# Fitting a minibinder to a barley GRF-type domain protein

The target was a GRF-type domain-containing protein from barley (Hordeum vulgare subsp. vulgare): MVSWSEGSISSWDDESVTSQLSRTIPCYEWSGIGHELSSCCLHVEPCVRQVAFQSTDTGRRFLACAKEKAEEKCGYLEWIDPEWSVAMQFCIGQLWSMHDKENEDRIRENLKFGEEIFKVIGEKRKMEEELRFFRLDFAKMVDEKEEAINQLRSARLAISDLKEEVEKKKLADHGCTNLH

The starting design was a 67-residue minibinder: MSNYFTDEEQKKLHQLIIKYVDDDDDDDDGDDDLDEVIEYLEEMKEKSKYDPPGRAFFIILLALLKA

Predicted complex (target, then binder):
Amino acid sequence: MVSWSEGSISSWDDESVTSQLSRTIPCYEWSGIGHELSSCCLHVEPCVRQVAFQSTDTGRRFLACAKEKAEEKCGYLEWIDPEWSVAMQFCIGQLWSMHDKENEDRIRENLKFGEEIFKVIGEKRKMEEELRFFRLDFAKMVDEKEEAINQLRSARLAISDLKEEVEKKKLADHGCTNLH
Amino acid sequence: MSNYFTDEEQKKLHQLIIKYVDDDDDDDDGDDDLDEVIEYLEEMKEKSKYDPPGRAFFIILLALLKA
């Protein structure tokens, strides 16, 4: 995936287009359609100003076909900056090596973080399942307690009813009343 | 001839890069040496602030290290 920058993507032009430069970098101070009349591509249209972001040509300014679609691009390419000195090419090559190393380290670190995140998510889900189990068990115990309370209440009412009937029978048997 | 680096500036960058490569292999202090390369390029960018092509060049070199 190449388009991290917003819409400043140079075409890959692997579509049989003639340019060998596949990567450029936006440069506000330089990039854009060339307004000067001296540089036209093979379509006889103004060139686009671009900056190379590839190999030891990185940083070199050039003019290229302004067509947006790779299949429409001609192969016109005109360097504005001369080839860098050997010493500068060495420095640029080393900067690319540092970039590639940093990218490898970032990828490795991201994979490591991904593994840790996955592990933590797994532990969280395990704890959530255990909590769900305990909640279900607790709910069952609450239901059992409530049922026992209801049974006790019912028994107390039945005892009260029986006591009432016994007293009623005593009054009827003895005629000894009241007032009692 | 580079229009954006003097010979002395190229030599300095070269020395900082070699220092980074040597230290990064030996003791994992490479982050400090990388920062030194970055700081030098930032200094060069600031020196070139009134020369848009030169400023852009150093921004591009920094992009290699920051991407």

The site combined a largely hydrophobic target helix, carrying Met88, Cys91, Leu95, Trp96 and Met98, with neighboring strands and loops bearing Ile25, Glu29, Val51, Phe53 and Trp84. The binder's first helix lay along the target helix, while its third reached across to the strands and loops.

All structures and outcomes here were computed, not measured. Each trial was compared with the current lead, initially the starting design.

## Trial 1: F5W and L61I

F5W with L61I was computed to be unfavorable. Binder Phe5 had rested on target Met88, and binder Leu61 on target Leu95, but the variant could not be placed reliably. Both mutations kept hydrophobic character, so the larger ring or altered branching may have been a problem of shape.

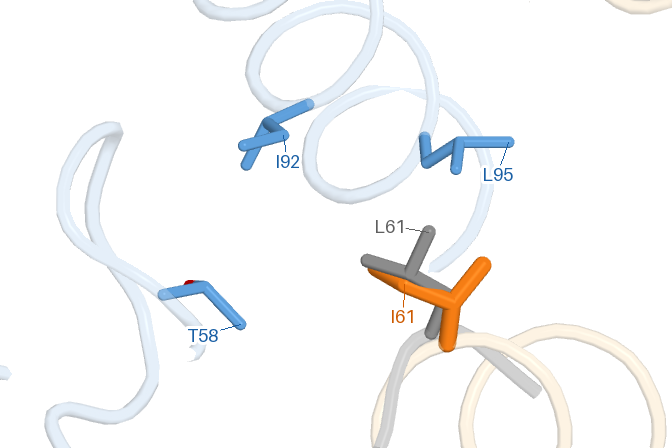
L61I near target Thr58, Ile92 and Leu95, with the old side chain gray, the new one orange and target residues blue. Here and below, any dashes link polar atoms that lie close in one sampled model; the discussion ignores those that don't recur across predictions.

## Trial 2: L13R and L64Q

Combining L13R and L64Q was computed to be strongly unfavorable, and left no trustworthy pose. In the lead, binder Leu13 touched target Cys91, and binder Leu64 nestled against target Phe53, Leu95 and Trp96. Charged or polar groups are costly to bury against such nonpolar surfaces, so either mutation could have been responsible.

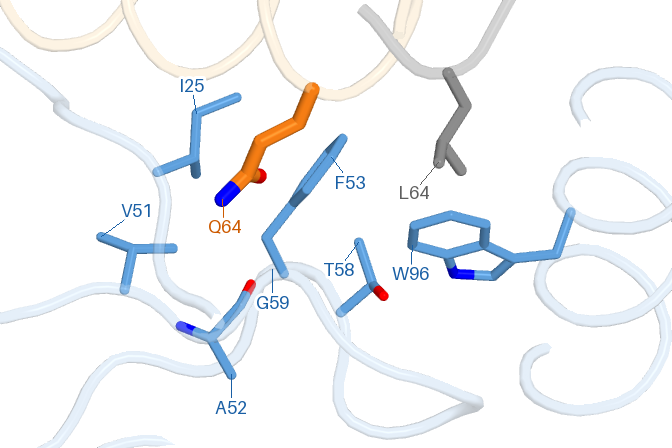
L64Q laid onto the earlier design's pose, near target Val51, Phe53 and Trp96.

## Trial 3: Q10E, I17V, P53A and A63I

Together, Q10E, I17V, P53A and A63I were computed to be favorable, and this variant became the current lead. Binder Glu10 kept the glutamine's contact with target Met88 and added a hydrogen bond to Ser85. The smaller Val17 met target Cys91 and Gln94, where isoleucine had met Gln94, Leu95 and Met98. Binder position 63 traded target Phe53 for Ile25, while position 53 still only grazed target Arg61.

The first helix also gained packing, with Leu13 on target Met88 and His14 on target Ala87 and Cys91. A better-seated helix may explain the gain, though no single mutation could be credited.

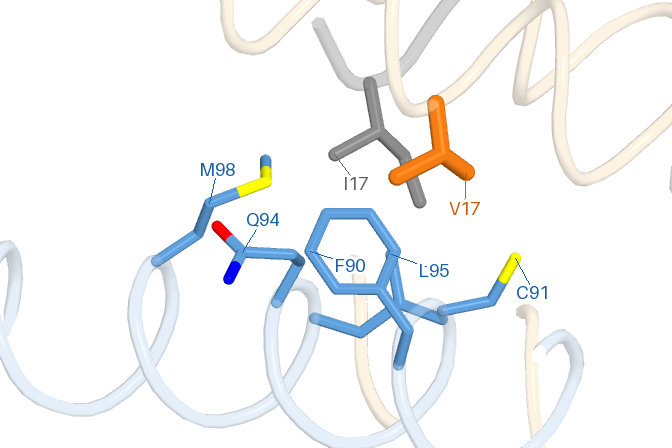
I17V beside target Cys91, Gln94, Leu95 and Met98.

## Trial 4: Y4F and F5V

The pair Y4F and F5V was computed to be favorable and was carried forward. In the binder's opening loop, Phe4 stayed on target Trp84 but lacked the hydroxyl that had bonded to Asp81. Val5 only brushed target Met88, where phenylalanine had packed. These local losses did not explain the improvement, though a slimmer loop may have let the binder settle: its Leu64 regained a backbone hydrogen bond to target His99.

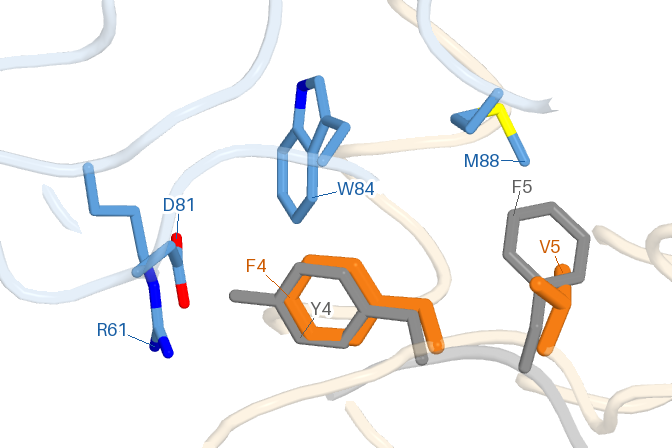
Y4F and F5V near target Asp81, Trp84 and Met88.

## Trial 5: L13F and L64R

L13F plus L64R was computed to be strongly unfavorable. Binder Phe13 added target Leu95 to its existing partners, Met88 and Cys91. Binder Arg64 formed a salt bridge with target Asp100 and a hydrogen bond to the Phe53 backbone, but stopped packing on Leu95 and His99. The new polar bonds may not have repaid placing a charge in a hydrophobic pocket, or the ring at 13 may have been too bulky.

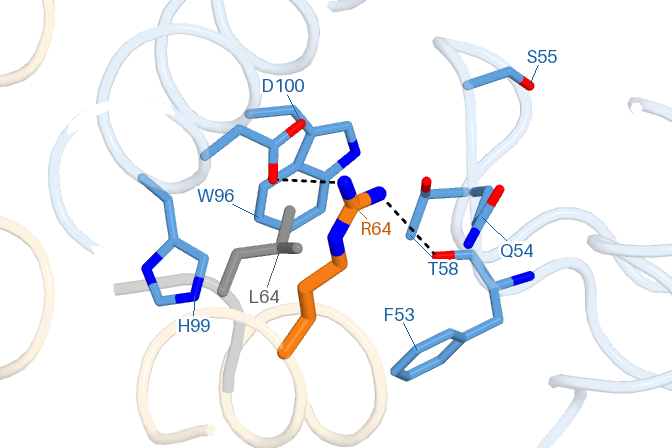
L64R among target Phe53, Trp96, His99 and Asp100.

## Trial 6: V5P and P52A

With V5P and P52A, the computed effect was strongly unfavorable. Binder Pro5 reached target Trp84, and Ala52 touched target Glu29 as proline had. Elsewhere, binder Glu10 lost target Ala87, His14 lost Phe90, and Leu64 lost its backbone bond to His99. Proline restricts backbone geometry, so adding one to the loop and removing one from the third helix may have disturbed the wider fit.

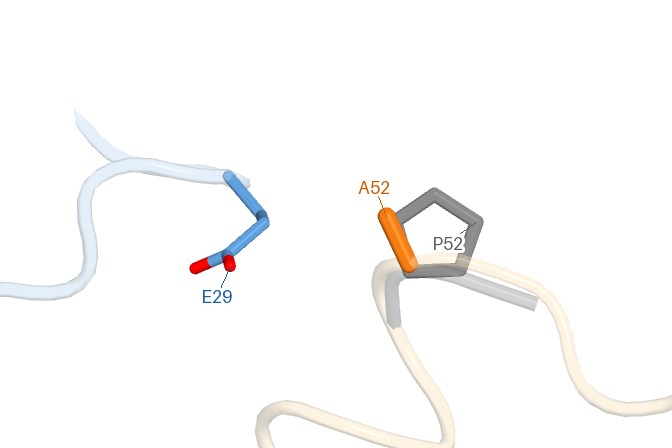
P52A next to target Glu29.

## Trial 7: I60V and L64M

I60V with L64M was computed to be roughly neutral, and the lead stood. Binder Val60 kept target Ile25, Val51 and Phe53 and added Gly59. Binder Met64 retained target Phe53, Leu95 and Trp96 but let go of His99. Methionine is flexible, nonpolar and close to leucine in size, which probably let it fill the same space.

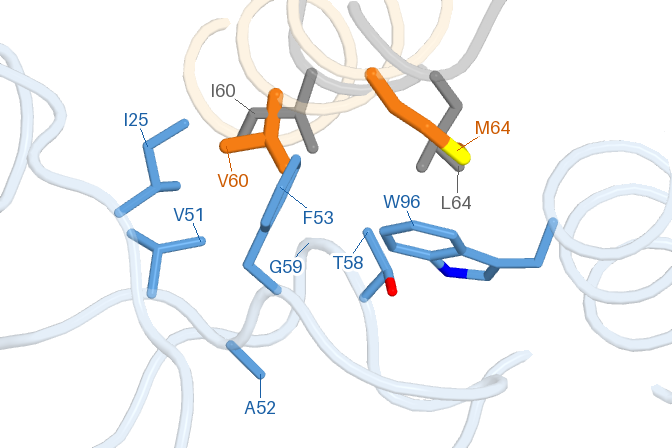
I60V and L64M near target Ile25, Val51, Phe53 and Trp96.

## Trial 8: P52L and F57H

Introducing P52L and F57H was computed to be strongly unfavorable, with no dependable placement of the binder. Its Pro52 had lain against target Glu29, and its Phe57 against Gly59 and Trp84. The more polar histidine may have been a poor partner for tryptophan, and losing proline may have altered the third helix.

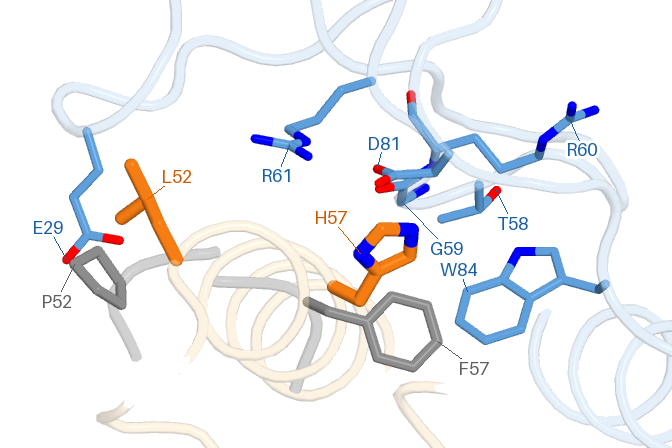
F57H and P52L near target Glu29, Gly59 and Trp84.

## Trial 9: E10D and L61Y

E10D and L61Y together were computed to be strongly unfavorable. The shorter binder Asp10 still bonded to target Ser85 but no longer packed on Ala87 or Met88. Binder Tyr61 kept target Leu95 and added Ile92. Glutamate's extra carbon may have mattered for packing, or tyrosine may have crowded a space suited to leucine.

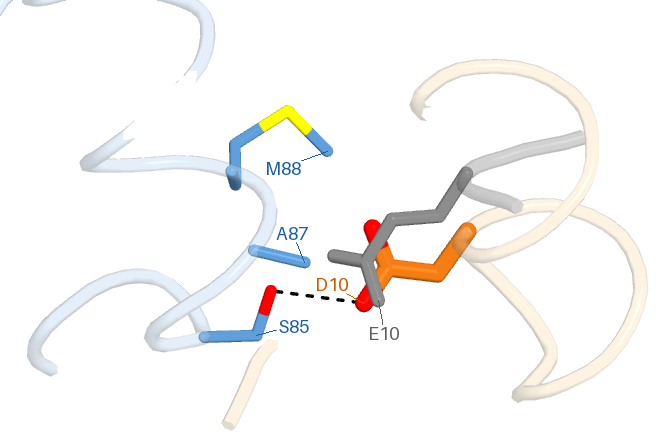
E10D beside target Ser85, Ala87 and Met88.

## Trial 10: M1G and D27S

The computed effect of M1G and D27S was negligible, so neither was kept. Binder Met1 had only skimmed target Pro82 and Glu83, and glycine made no lasting contact. Binder loop position 27 stayed clear of the target with either residue, consistent with the indifferent result.

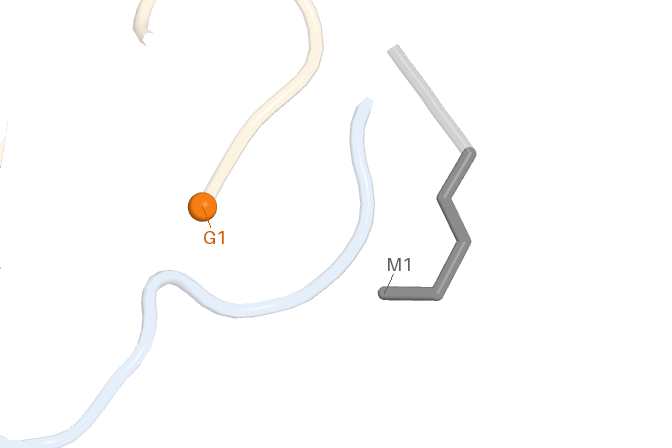
M1G, with the old binder laid onto the new pose and no target residue close enough to draw.

## Trial 11: P52M and I63V

P52M combined with I63V was computed to be unfavorable. Binder Met52 preserved the contact with target Glu29. In the lead, binder Ile63 spanned target Ile25 and Phe53, but valine reached only Ile25. The shorter reach or the loss of proline's rigidity could account for the decline.

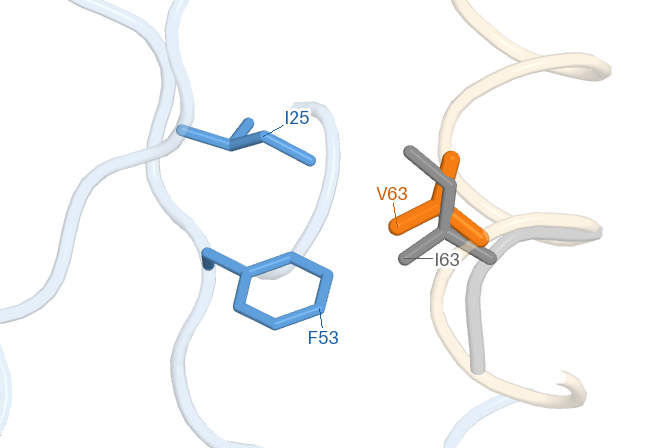
I63V near target Ile25 and Phe53.

## Trial 12: L13I and I60S

L13I with I60S was computed to be favorable, making this the current lead. Binder Ile13 kept target Met88 but released Cys91. Binder Ser60 gave up isoleucine's packing on target Ile25, Val51 and Phe53 and sat against Thr58.

The pose shifted. Binder Val17 and Tyr20 gained target Leu95, and Val21 gained Met98, while contacts from the first helix to target Ala87, Phe90 and Gln94 lapsed. A small side chain at 60 may have allowed a better overall fit. However, the same new contacts had appeared in trials 7 and 9, so they alone did not explain the gain.

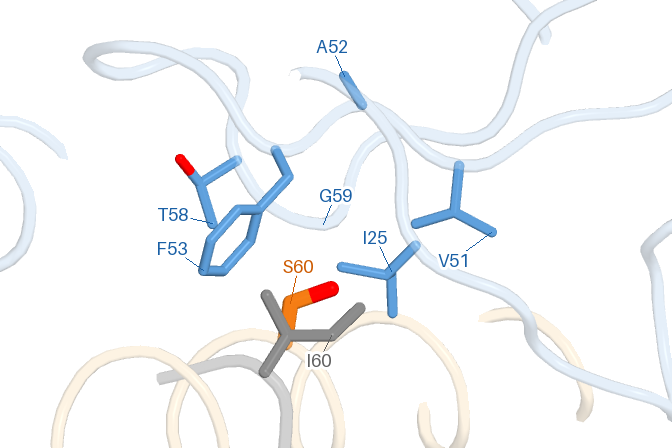
I60S near target Ile25, Val51, Phe53 and Thr58.

## Trial 13: E10K, D24T, A53L and I63V

The set E10K, D24T, A53L and I63V was computed to be unfavorable. Binder Lys10 stayed on target Met88 but lost the hydrogen bond to Ser85. Binder Thr24 kept target Met98 while removing a negative charge near Glu102. Binder Leu53 remained marginal to the interface, and Val63 this time held both target Ile25 and Phe53. The missing hydrogen bond was a plausible cost, and any relief of charge repulsion did not rescue the combination.

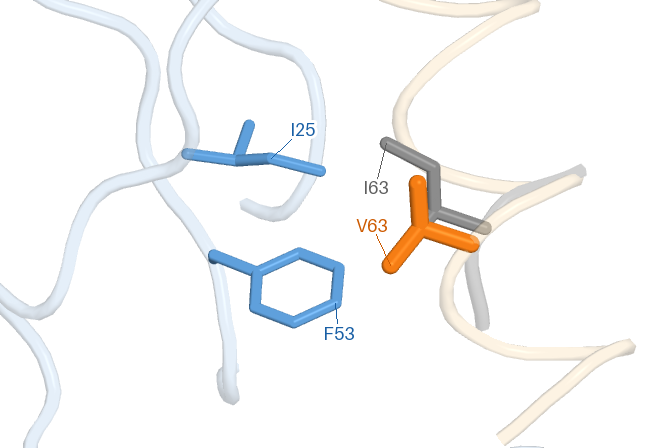
I63V alongside target Ile25 and Phe53.

## Trial 14: S60D and L64I

Pairing S60D with L64I was computed to be strongly unfavorable. Binder Asp60 kept target Thr58, added Phe53 and Gly59, and bonded to the Gly59 backbone. Binder Ile64 retained target Leu95 and Trp96 but lost Phe53 and His99, while binder Ala56 came away from target Val51 and Arg61. A partly buried carboxylate may have been costly, and isoleucine's branching near the backbone may have filled the pocket poorly.

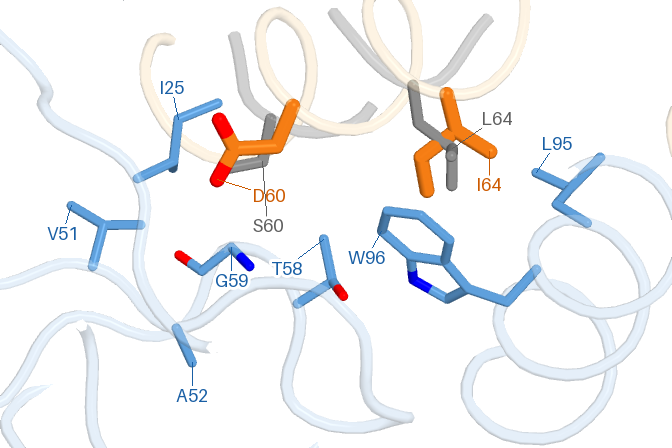
S60D and L64I near target Thr58, Gly59, Leu95 and Trp96.

## Trial 15: H14Y and V37L

H14Y and V37L were computed to make little difference and were not adopted. Binder Tyr14 lay on target Ala87 and Cys91 just as histidine had, suggesting that either flat ring suited this surface. Position 37, in the binder's second helix, had no persistent target contact before or after. Binder Phe57 lost target Met88 without an evident net penalty.

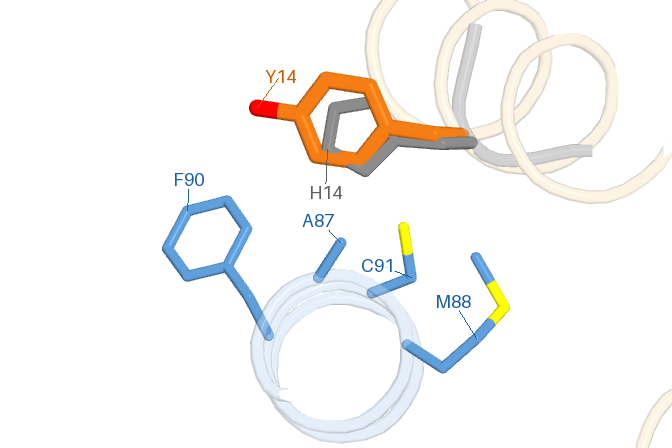
H14Y near target Ala87, Phe90 and Cys91.

## Trial 16: A56V and L64W

For A56V with L64W, the computed result was strongly unfavorable. Binder Val56 added target Cys27 to Val51 and Arg61, and Trp64 touched the same residues as leucine. Yet binder Ile63 lost target Phe53, His14 lost Ala87, and Val21 lost Gln94. Extra bulk on the third helix may have pushed the binder out of its best fit, despite a new hydrogen bond from its Tyr20 to target Glu102.

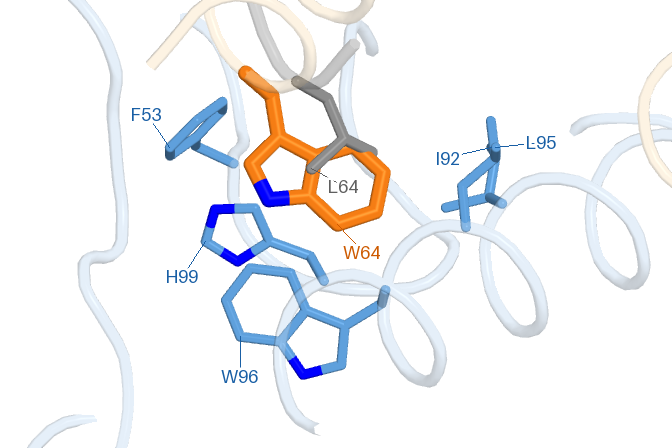
L64W among target Phe53, Leu95, Trp96 and His99.

## Trial 17: S2M and H14Y

S2M with H14Y was computed to be about neutral, leaving the lead unchanged. Binder Met2 packed on target Trp84 and Met88, where serine had only glanced off Trp84. Binder Tyr14 again matched histidine's contacts with target Ala87 and Cys91. Extra packing from a potentially mobile chain end may have been worth little.

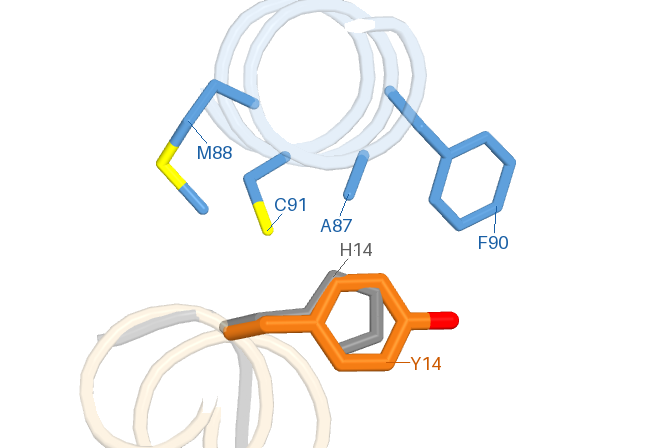
H14Y beside target Ala87, Met88 and Cys91.

## Trial 18: Y20H, V21K, A56L and L64F

Y20H, V21K, A56L and L64F were jointly computed to be strongly unfavorable, and no reliable complex emerged. Binder Tyr20 and Val21 had covered target Gln94, Leu95 and Met98 between them, and both became more polar. Binder Ala56, on target Val51 and Arg61, and Leu64, in its hydrophobic pocket, both became larger. Weaker nonpolar packing, crowding or both could explain the result.

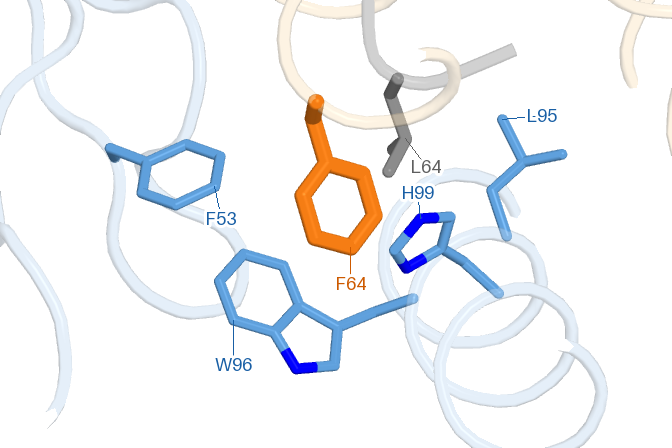
L64F near target Phe53, Leu95, Trp96 and His99.

## The final design

The best design came from trial 12 and carried Y4F, F5V, Q10E, L13I, I17V, P53A, I60S and A63I. It was computed to be far more favorable than the start, with a confidently predicted interface.

Its sequence was: MSNFVTDEEEKKIHQLVIKYVDDDDDDDDGDDDLDEVIEYLEEMKEKSKYDPAGRAFFISLLILLKA

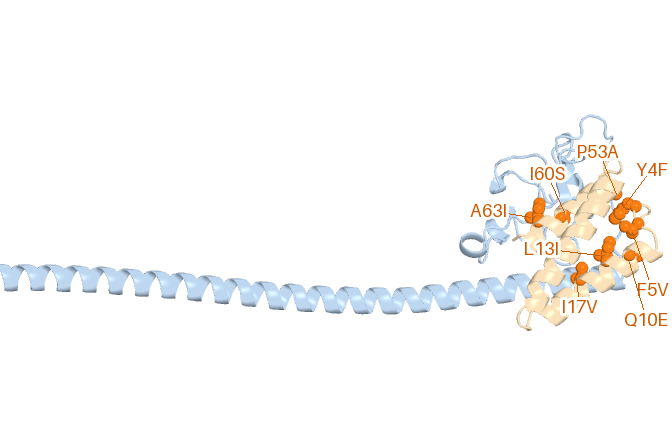
The final complex, with the target pale blue, the binder pale orange and side chains that differ from the start shown as orange spheres.

## What this target wants from a binder

Because mutations came in groups, these preferences are inferences. The predictions favored a medium-sized hydrophobic side chain at binder position 64, against target Phe53, Leu95, Trp96 and His99. Leucine fitted and methionine was tolerated, while every variant with glutamine, arginine, isoleucine or an aromatic residue there fared much worse.

Along the target helix, they favored nonpolar packing from binder Ile13, Val17, Ile18, Tyr20, Val21 and Leu65, with histidine or tyrosine at 14. Glutamate at 10 offered both a hydrogen bond to target Ser85 and packing on Met88. Binder Phe4 and Phe57 covered target Trp84, and binder Arg55 formed a salt bridge with target Glu29.

Facing the target's strands and loops, the predictions favored a small residue at binder 56, an uncharged one at 60 (serine in the best design) and isoleucine at 63. They argued against replacing binder Pro52 or Leu61, burying charge, or adding bulk to the third helix merely to gain contacts.